The target is a glutamine amidotransferase domain-containing protein from Methanomicrobiales.

Target sequence: MEQVLSERDCEYRIVRLYEGEVIPPVGTSPLIFLGGRMSVNDEREYPFLKGEKELIRRSIRAGAPVLGICLGAQLIASAFGQRVAPGIPERGWCGVDIIRNDLLPDCPDRLKVFHWHGETFDLPDGAELLAWGSEVPNQLYTLKTALGVQFHIEATPEIIETWTETLDENERERIRAGTPRYLDGSERFCREIVSLFLQGGA

Starting nanobody, numbered sequentially along the chain: EVQLLESGGGEVQPGGSLRLSCAASGFTFSDYLMHWYRQAPGKQREWVSTIIIEGNTFYAESVKGRFTISRDNAKNTLYLQMSSLRAEDTAVYYCARLDDENPSKKVWGQGTLVTVKP

A model of the two together, with the target as the first chain:
């Protein structure tokens, strides 16, 4: 992610809400909401989630670009009243079908991307689905100036090795074997998504 | 050689119906997602509808409920059933198969003109 932003001469600031940093004020600057280990439903344990959802709602209404990755995509859906709940888990390189290749011009119709999630979401009212999965249908969507992506476009070999440490050796080796085949396509897709995000979703 | 040939366009009154067809050749049609796009005079080409390999269908909000995409894999043919047509539906309609190995290459038909009279 940082490498892609640097390639486009984008300045960025990291806000670590789980460490007690203050939720940014509403504005028109682009916002990226990354993953985490909590559920969007854990507002009692993680009170900043309520503030994040309000920031998301206000930022989208103000026309600011918003990108939510994994937990961030679920936060957008939850912020607009949609259910986020346990579903079919996806871990590793899984296929998605890209529906709106007109919005993603350097993207094939189908690609393997890195997944690491156990919850799924319904689409917000007014959202448009851009990518579909056979086991988890809602993979990429737009809602006004926001993009939500269920898979990890930010995945690197280092991230993948770290997250897969808890898997049994057979599953870990399957993911390793797939990484040299699928990572380049995933990184190209990340650039497409960042480009679309910075343009306000369309 | 991959080829897509659209047909079924024409002039129609508001509220009318048309069925577009796209004859495909040169590839295994059933292995591909198929799309309809349109381009109104002076505007950029815009997405209309997609049907995926599993048969699920997706539509632009502007056409949802009025247009139906379908495919006949035995005939290598894509269809767009259009109903309740409006003046803003006037456009050249294209079917498309996108490249699965080179995302910079796209396969388009020549297009078929749909005119909805005012």
């Amino acid at each position: 992610m940082e490498q892609v932003l640097s390639e486009r001469d984008c300045e960025y600031r990291i806000v670590r809400l789980y460490e007690g940093e203050v939720i940014p004020p509403v504005g028109t600057s682009p916002l990226i909401f990354l993953g985490g280990r909590m559920s969007v439903n854990d507002e009692r344990e993680y009170p900043f989630l309520k503030g994040e959802k309000e920031l998301i709602r206000r930022s989208i209404r103000a026309g600011a670009p918003v990108l939510g990755i994994c937990l961030g995509a679920q936060l957008i859906a939850s912020a607009f009243g949609q259910r986020v709940a346990p579903g079919i888990p996806e871990r590793g390189w899984c296929g998605v079908d890209i529906i709106r290749n007109d919005l993603l011009p350097d993207c094939p119709d189908r690609l393997k991307v890195f997944h690491w999630h156990g919850e799924t979401f319904d689409l917000p009212d007014g959202a448009e689905l851009l990518a579909w999965g056979s086991e988890v249908p809602n993979q990429l969507y737009t809602l006004k100036t926001a993009l939500g992506v269920q898979f990890h476009i930010e995945a690197t070999p280092e991230i993948i090795e770290t997250w897969t440490e808890t898997l049994d050796e057979n599953e870990r080796e399957r993911i390793r074997a797939g990484t040299p085949r699928y990572l380049d396509g995933s990184e190209r897709f990340c650039r497409e998504i960042v480009s679309l995000f910075l343009q306000g979703g369309a | 050689e991959v080829q897509l040939l659209e047909s079924g366009g024409g002039e129609v009154q508001p509220g009318g119906s048309l069925r577009l067809s796209c004859a495909a050749s040169g590839f295994t049609f059933s292995d591909y997602l198929m799309h309809w796009y349109r381009q109104a005079p002076g505007k950029q080409r815009e997405w209309v509808s997609t049907i995926i390999i599993e048969g699920n269908t997706f539509y632009a909000e502007s056409v949802k409920g009025r247009f139906t995409i379908s495919r006949d894999n035995a005939k290598n043919t894509l269809y767009l059933q259009m109903s309740s047509l409006r003046a803003e539906d006037t456009a050249v309609y294209y079917c498309a198969r996108l490249d699965d190995e080179n995302p910079s290459k796209k396969v388009w038909g020549q297009g078929t003109l749909v005119t909805v009279k005012p």

All contacts and binding effects here are estimated from computed structures, and none has been tested in the lab.

The first variant changes Phe58 to Trp in the binder's CDR2, and it loses heavily to the starting design on predicted affinity. Phe58 rests against the target's Ile99 and Trp132, whereas with Trp the model cannot place the binder reliably. The larger ring may not fit this hydrophobic patch, so Phe stays.

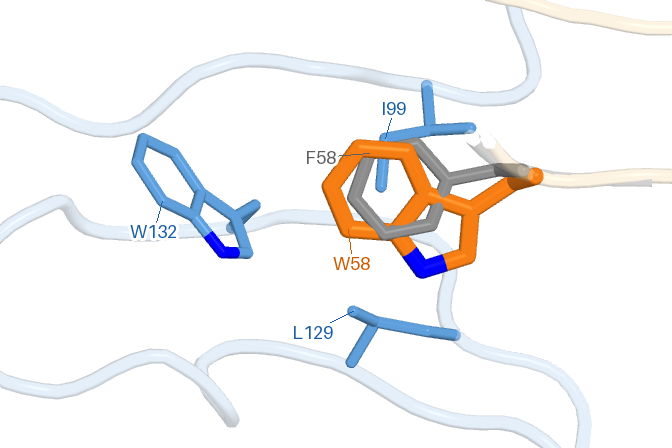
Phe58 to Trp, with the old side chain in gray, the new one in orange, and target residues Ile99, Leu129 and Trp132 in blue. These views use one predicted model apiece and draw its polar contacts as dashes; some don't hold up in repeat predictions, and the text doesn't count them.

Relative to the starting design, Leu33 to Tyr in CDR1 makes the nanobody a better predicted binder. Leu lies against the target's Asp97, Asp109 and Arg110. Tyr hydrogen bonds to Asp97 and Arg110 and adds a backbone hydrogen bond with Asp109, while the binder's Glu54 gains a salt bridge to Arg110. A closer fit to this charged patch probably helps, and the variant becomes the current lead.

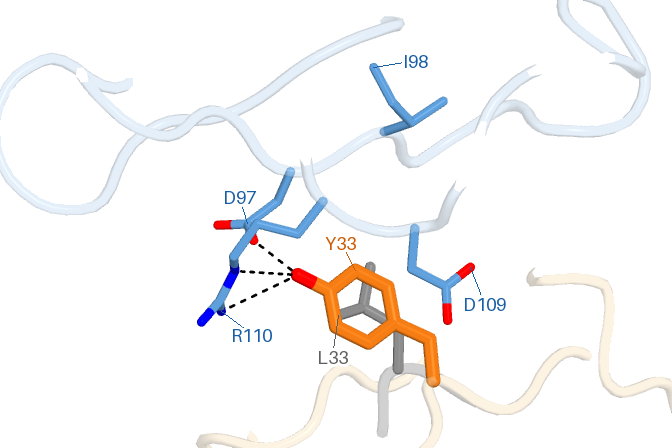
Leu33 to Tyr beside target residues Asp97, Ile98, Asp109 and Arg110.

According to the model, Thr50 to Leu in CDR2 probably enhances recognition of the target. Thr only grazes the target's Ile99, but Leu settles against it, a natural pairing of two hydrophobic side chains that may explain the gain. Elsewhere, the binder's His35 picks up a hydrogen bond to target Asn101, and its Asp99 no longer sits close to the like-charged target Asp109. Leu50 joins the current lead.

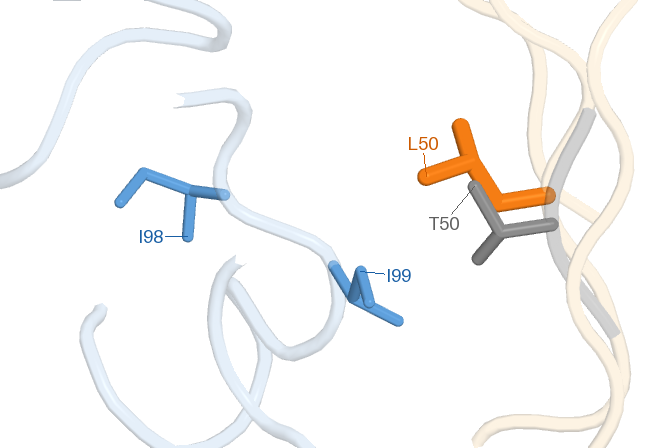
Thr50 to Leu with target residues Ile98 and Ile99.

Leu98 to Lys in CDR3 is expected to improve binding greatly. Leu touches the target's Asn101, Pro108 and Asp109. Lys keeps the Asp109 contact and hydrogen bonds to the backbone of target Pro105 and Cys107, so its amine seems to supply something Leu cannot: a donor for the loop's carbonyl oxygens. The binder's Tyr37, Ser104 and Lys106 also gain hydrogen bonds to this loop, and Lys98 is carried forward.

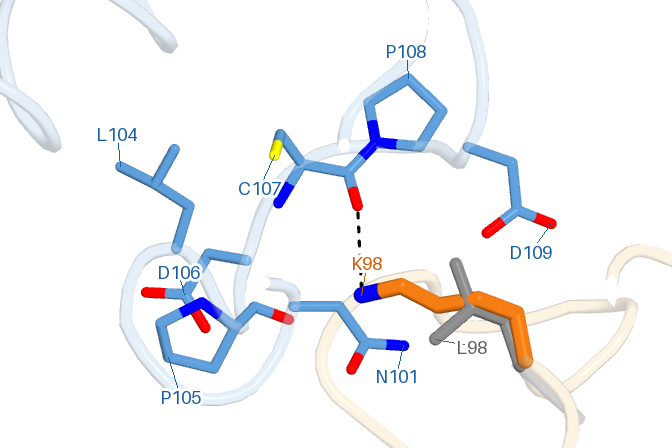
Leu98 to Lys along the target loop, including Asn101, Pro105, Cys107 and Asp109.

If the binder's Glu54 is changed to Gln in CDR2, it will likely bind far worse than the current lead. Glu forms the salt bridge with target Arg110, while Gln finds no lasting partner, and the binder's Tyr33 loses its hold on Arg110 too. Since Gln is nearly the same shape as Glu, the missing negative charge is the likely cause. Glu54 stays.

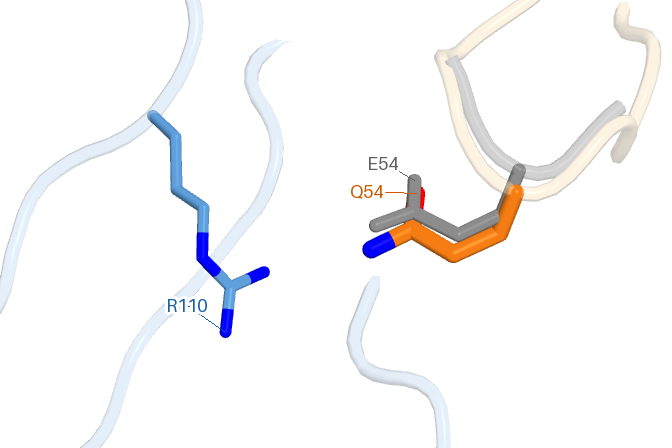
Glu54 to Gln near target Arg110.

The model classes His35 to Ile in CDR1 as affinity-reducing. His hydrogen bonds to target Asn101, which the nonpolar Ile only brushes. The binder's Tyr37 and Lys106 also lose their hydrogen bonds to the target backbone at Asp102 and Asn101, respectively. His35 appears to support a small polar network, and it is kept.

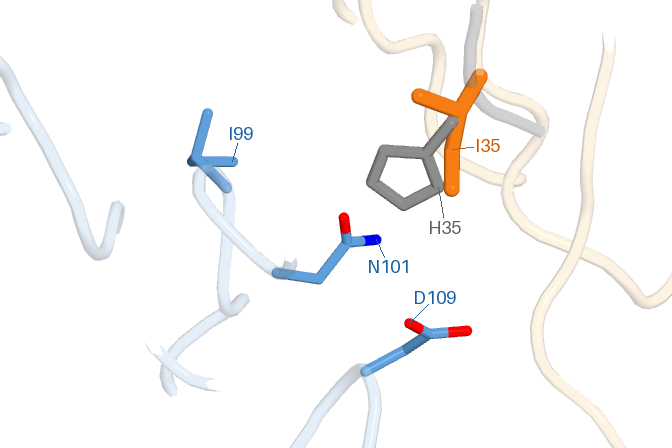
His35 to Ile among target residues Ile99, Asn101 and Asp109.

Against the current lead, the Tyr33 to Asn variant roughly ties on predicted affinity. Asn keeps the hydrogen bond to target Asp97 and still touches Asp109 and Arg110, but no longer hydrogen bonds to Arg110. New contacts from the binder's His35, Ile52 and Ile53 may compensate. Neither the ring nor its bond to Arg110 looks essential, but with no clear gain, Tyr remains.

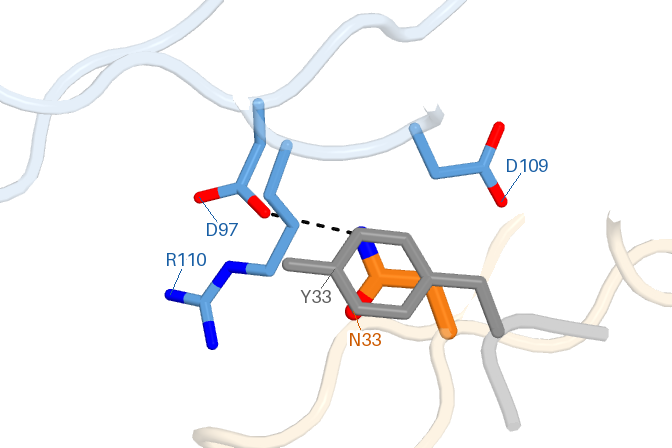
Tyr33 to Asn with target residues Asp97, Asp109 and Arg110.

Relative to the current lead, Pro103 to Ala in CDR3 makes the nanobody a poorer binder in the model. Both residues only skim the target from Pro105 to Pro108, so the contacts do not explain the drop. Proline's rigid backbone may help hold CDR3 in shape, and the mutation is dropped.

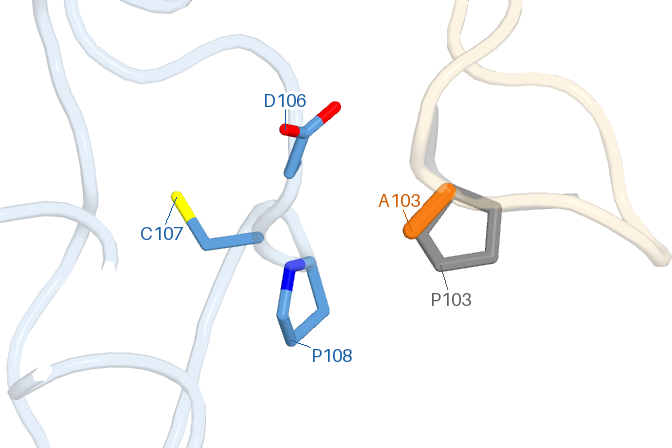
Pro103 to Ala opposite target residues Asp106, Cys107 and Pro108.

Per the model, Lys106 to Ser in CDR3 probably impairs recognition severely. Lys lies against target Asn101 and hydrogen bonds to its backbone, whereas Ser makes no consistent contact, presumably because it is too short. The binder's Tyr37 also loses its hydrogen bonds to target Asn101 and Asp102. A few new contacts elsewhere do not make up for this, and Lys106 stays.

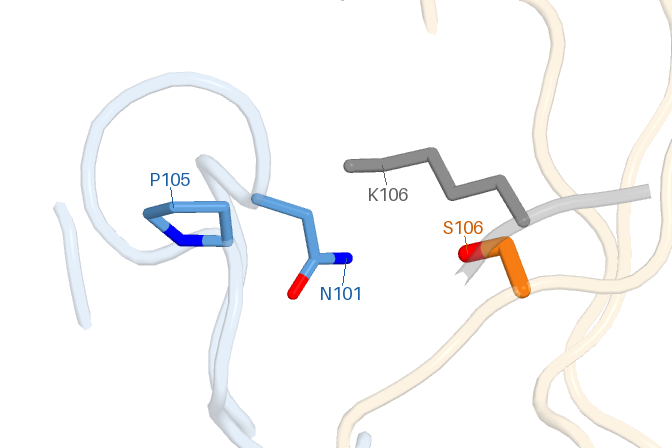
Lys106 to Ser with target residues Asn101 and Pro105.

Asn56 to Leu in CDR2 is expected to weaken binding sharply. Both side chains sit against target Trp132, and the only contact lost is the packing of binder Tyr33 against target Arg110, which hardly explains so large a drop. A more hydrophobic residue is evidently no sure improvement next to an aromatic ring. The current lead keeps Asn56.

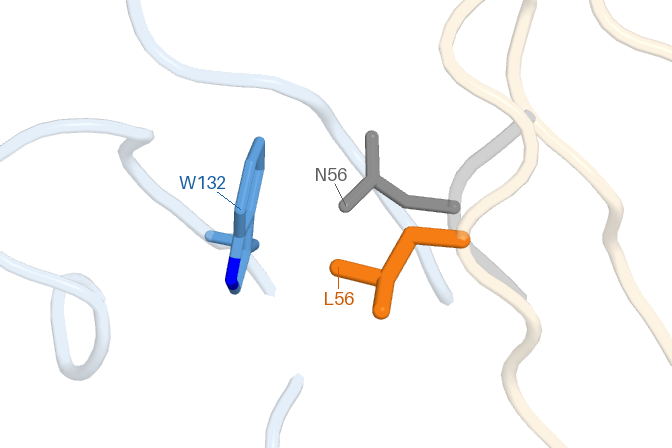
Asn56 to Leu beside target Trp132.

Given Glu54 to Trp, the binder is predicted to hold the target far less well. The salt bridge to target Arg110 disappears, and the large ring makes no stable contact in its place. Binder Tyr33 again lets go of Arg110, and Tyr37 loses its bond to the backbone of target Asp102. Together with the Gln variant, this suggests that position 54 needs its charge, and Glu is retained.

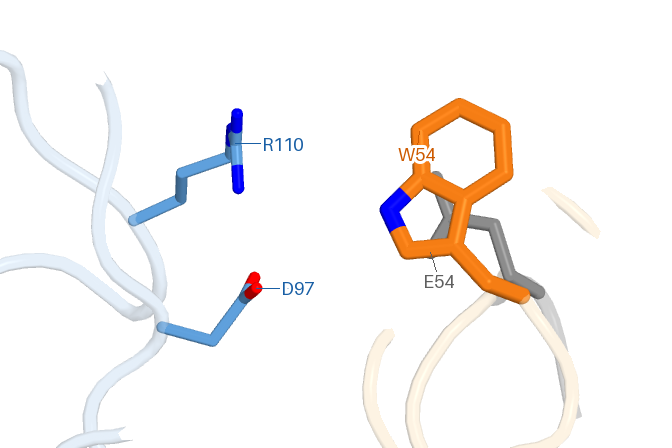
Glu54 to Trp near target residues Asp97 and Arg110.

A variant combining Tyr33 to Lys in CDR1 with Leu50 to Val in CDR2 is classed by the model as strongly affinity-reducing. In the current lead, Tyr33 bonds to target Asp97 and Arg110 and Leu50 covers Ile99, but the variant has no trustworthy docked structure to compare. Lys may be repelled by Arg110, or Val may fit Ile99 poorly. Their effects cannot be separated, and neither is kept.

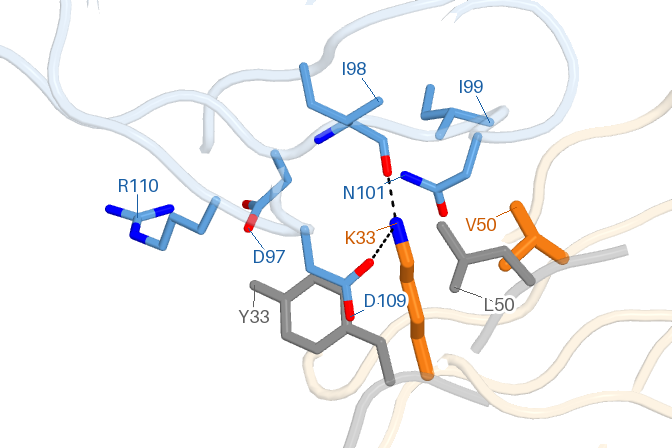
Tyr33 to Lys and Leu50 to Val, with target residues including Asp97, Ile99, Asp109 and Arg110.

Against the current lead, the Lys98 to Pro variant loses by a wide margin on predicted affinity. The model finds no convincing way to seat it on the target. Pro has no side-chain amine to bond to the backbone of target Pro105 and Cys107, and it may also distort CDR3. Lys98 stays.

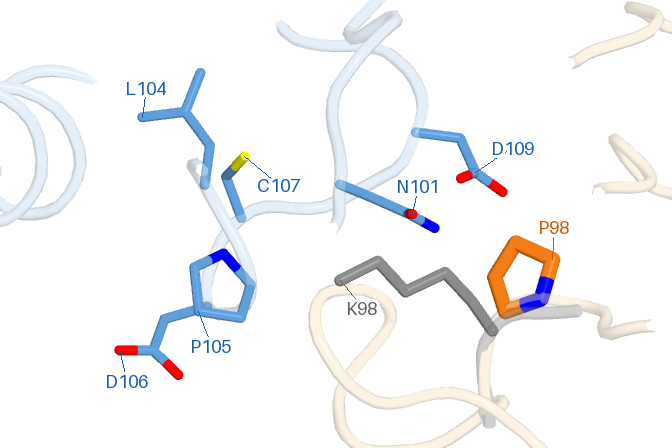
Lys98 to Pro, overlaid on the earlier design's pose, with target residues including Asn101, Pro105, Cys107 and Asp109.

Compared with the current lead, Leu50 to Ile makes the nanobody a much poorer predicted binder. Both isomers contact target Ile99, but with Ile the binder's Tyr37 and Lys106 lose hydrogen bonds to target Asn101, and Glu54 comes close to the like-charged target Asp97. Ile branches next to the backbone, as Thr and Val do, and that shape may seat the interface less well. Leu50 is kept.

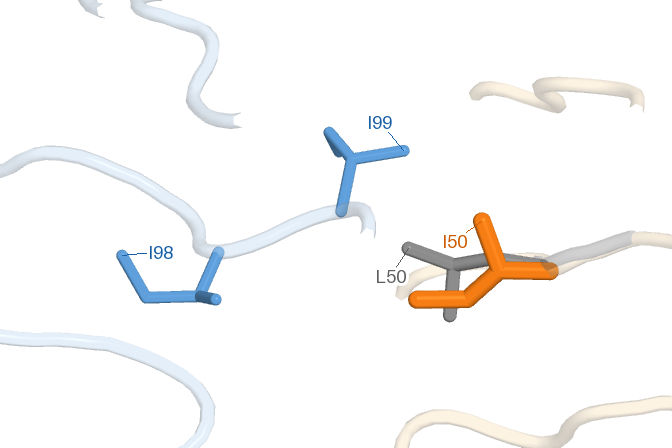
Leu50 to Ile with target residues Ile98 and Ile99.

In the model, Tyr33 to Phe in CDR1 together with Ile53 to Pro in CDR2 probably enhances recognition. Phe gives up Tyr's hydrogen bonds but still lies across target Asp97, Asp109 and Arg110. Pro53 lightly touches Arg110, where Ile had no persistent contact. Packing may be enough at position 33, and Pro may stiffen CDR2, but neither mutation was tried alone, so neither can take the credit. Both are carried forward.

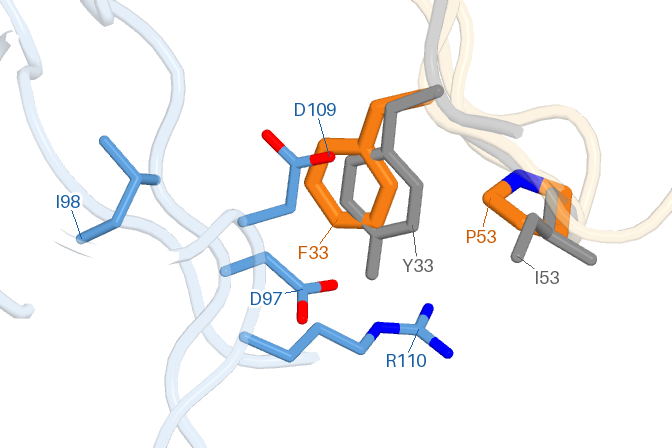
Tyr33 to Phe and Ile53 to Pro, with target residues Asp97, Ile98, Asp109 and Arg110.

That variant is the best overall and is predicted to bind far better than the starting nanobody, with a confidently modeled interface. Its net mutations are Leu33 to Phe, Thr50 to Leu, Ile53 to Pro and Leu98 to Lys.

Final sequence: EVQLLESGGGEVQPGGSLRLSCAASGFTFSDYFMHWYRQAPGKQREWVSLIIPEGNTFYAESVKGRFTISRDNAKNTLYLQMSSLRAEDTAVYYCARKDDENPSKKVWGQGTLVTVKP

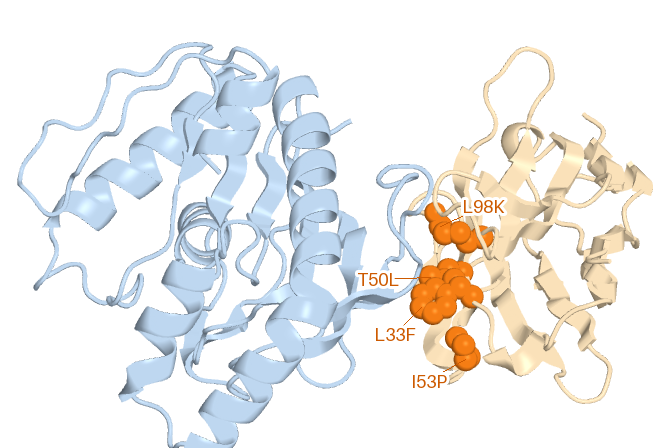
The final complex, with the target in pale blue, the binder in pale orange, and side chains that differ from the start as orange spheres.

The predictions favor a binder that matches three neighboring parts of this target. The target loop from Asn101 to Asp109 calls for hydrogen bonds, many of them to its backbone. On the binder, that means long donors at Lys98 and Lys106, supported by His35, Ser104 and the framework residue Tyr37. The hydrophobic patch at target Ile99 and Trp132 favors Leu50 and Phe58, alongside Trp47, Ile52 and the polar Asn56, and exact shape seems to matter more here than added bulk. The charged patch around target Arg110 favors an acidic residue at binder position 54. Position 33 is more tolerant: Tyr and Asn fare about equally, and Phe does best when paired with Pro53.

The predictions argue against removing the binder's charge at 54, shortening the lysines at 98 and 106, or swapping the polar residues at 35 and 56 for aliphatic ones. They also disfavor enlarging Phe58, branching close to the backbone at 50, and replacing Pro103 with Ala, even though that proline hardly meets the target.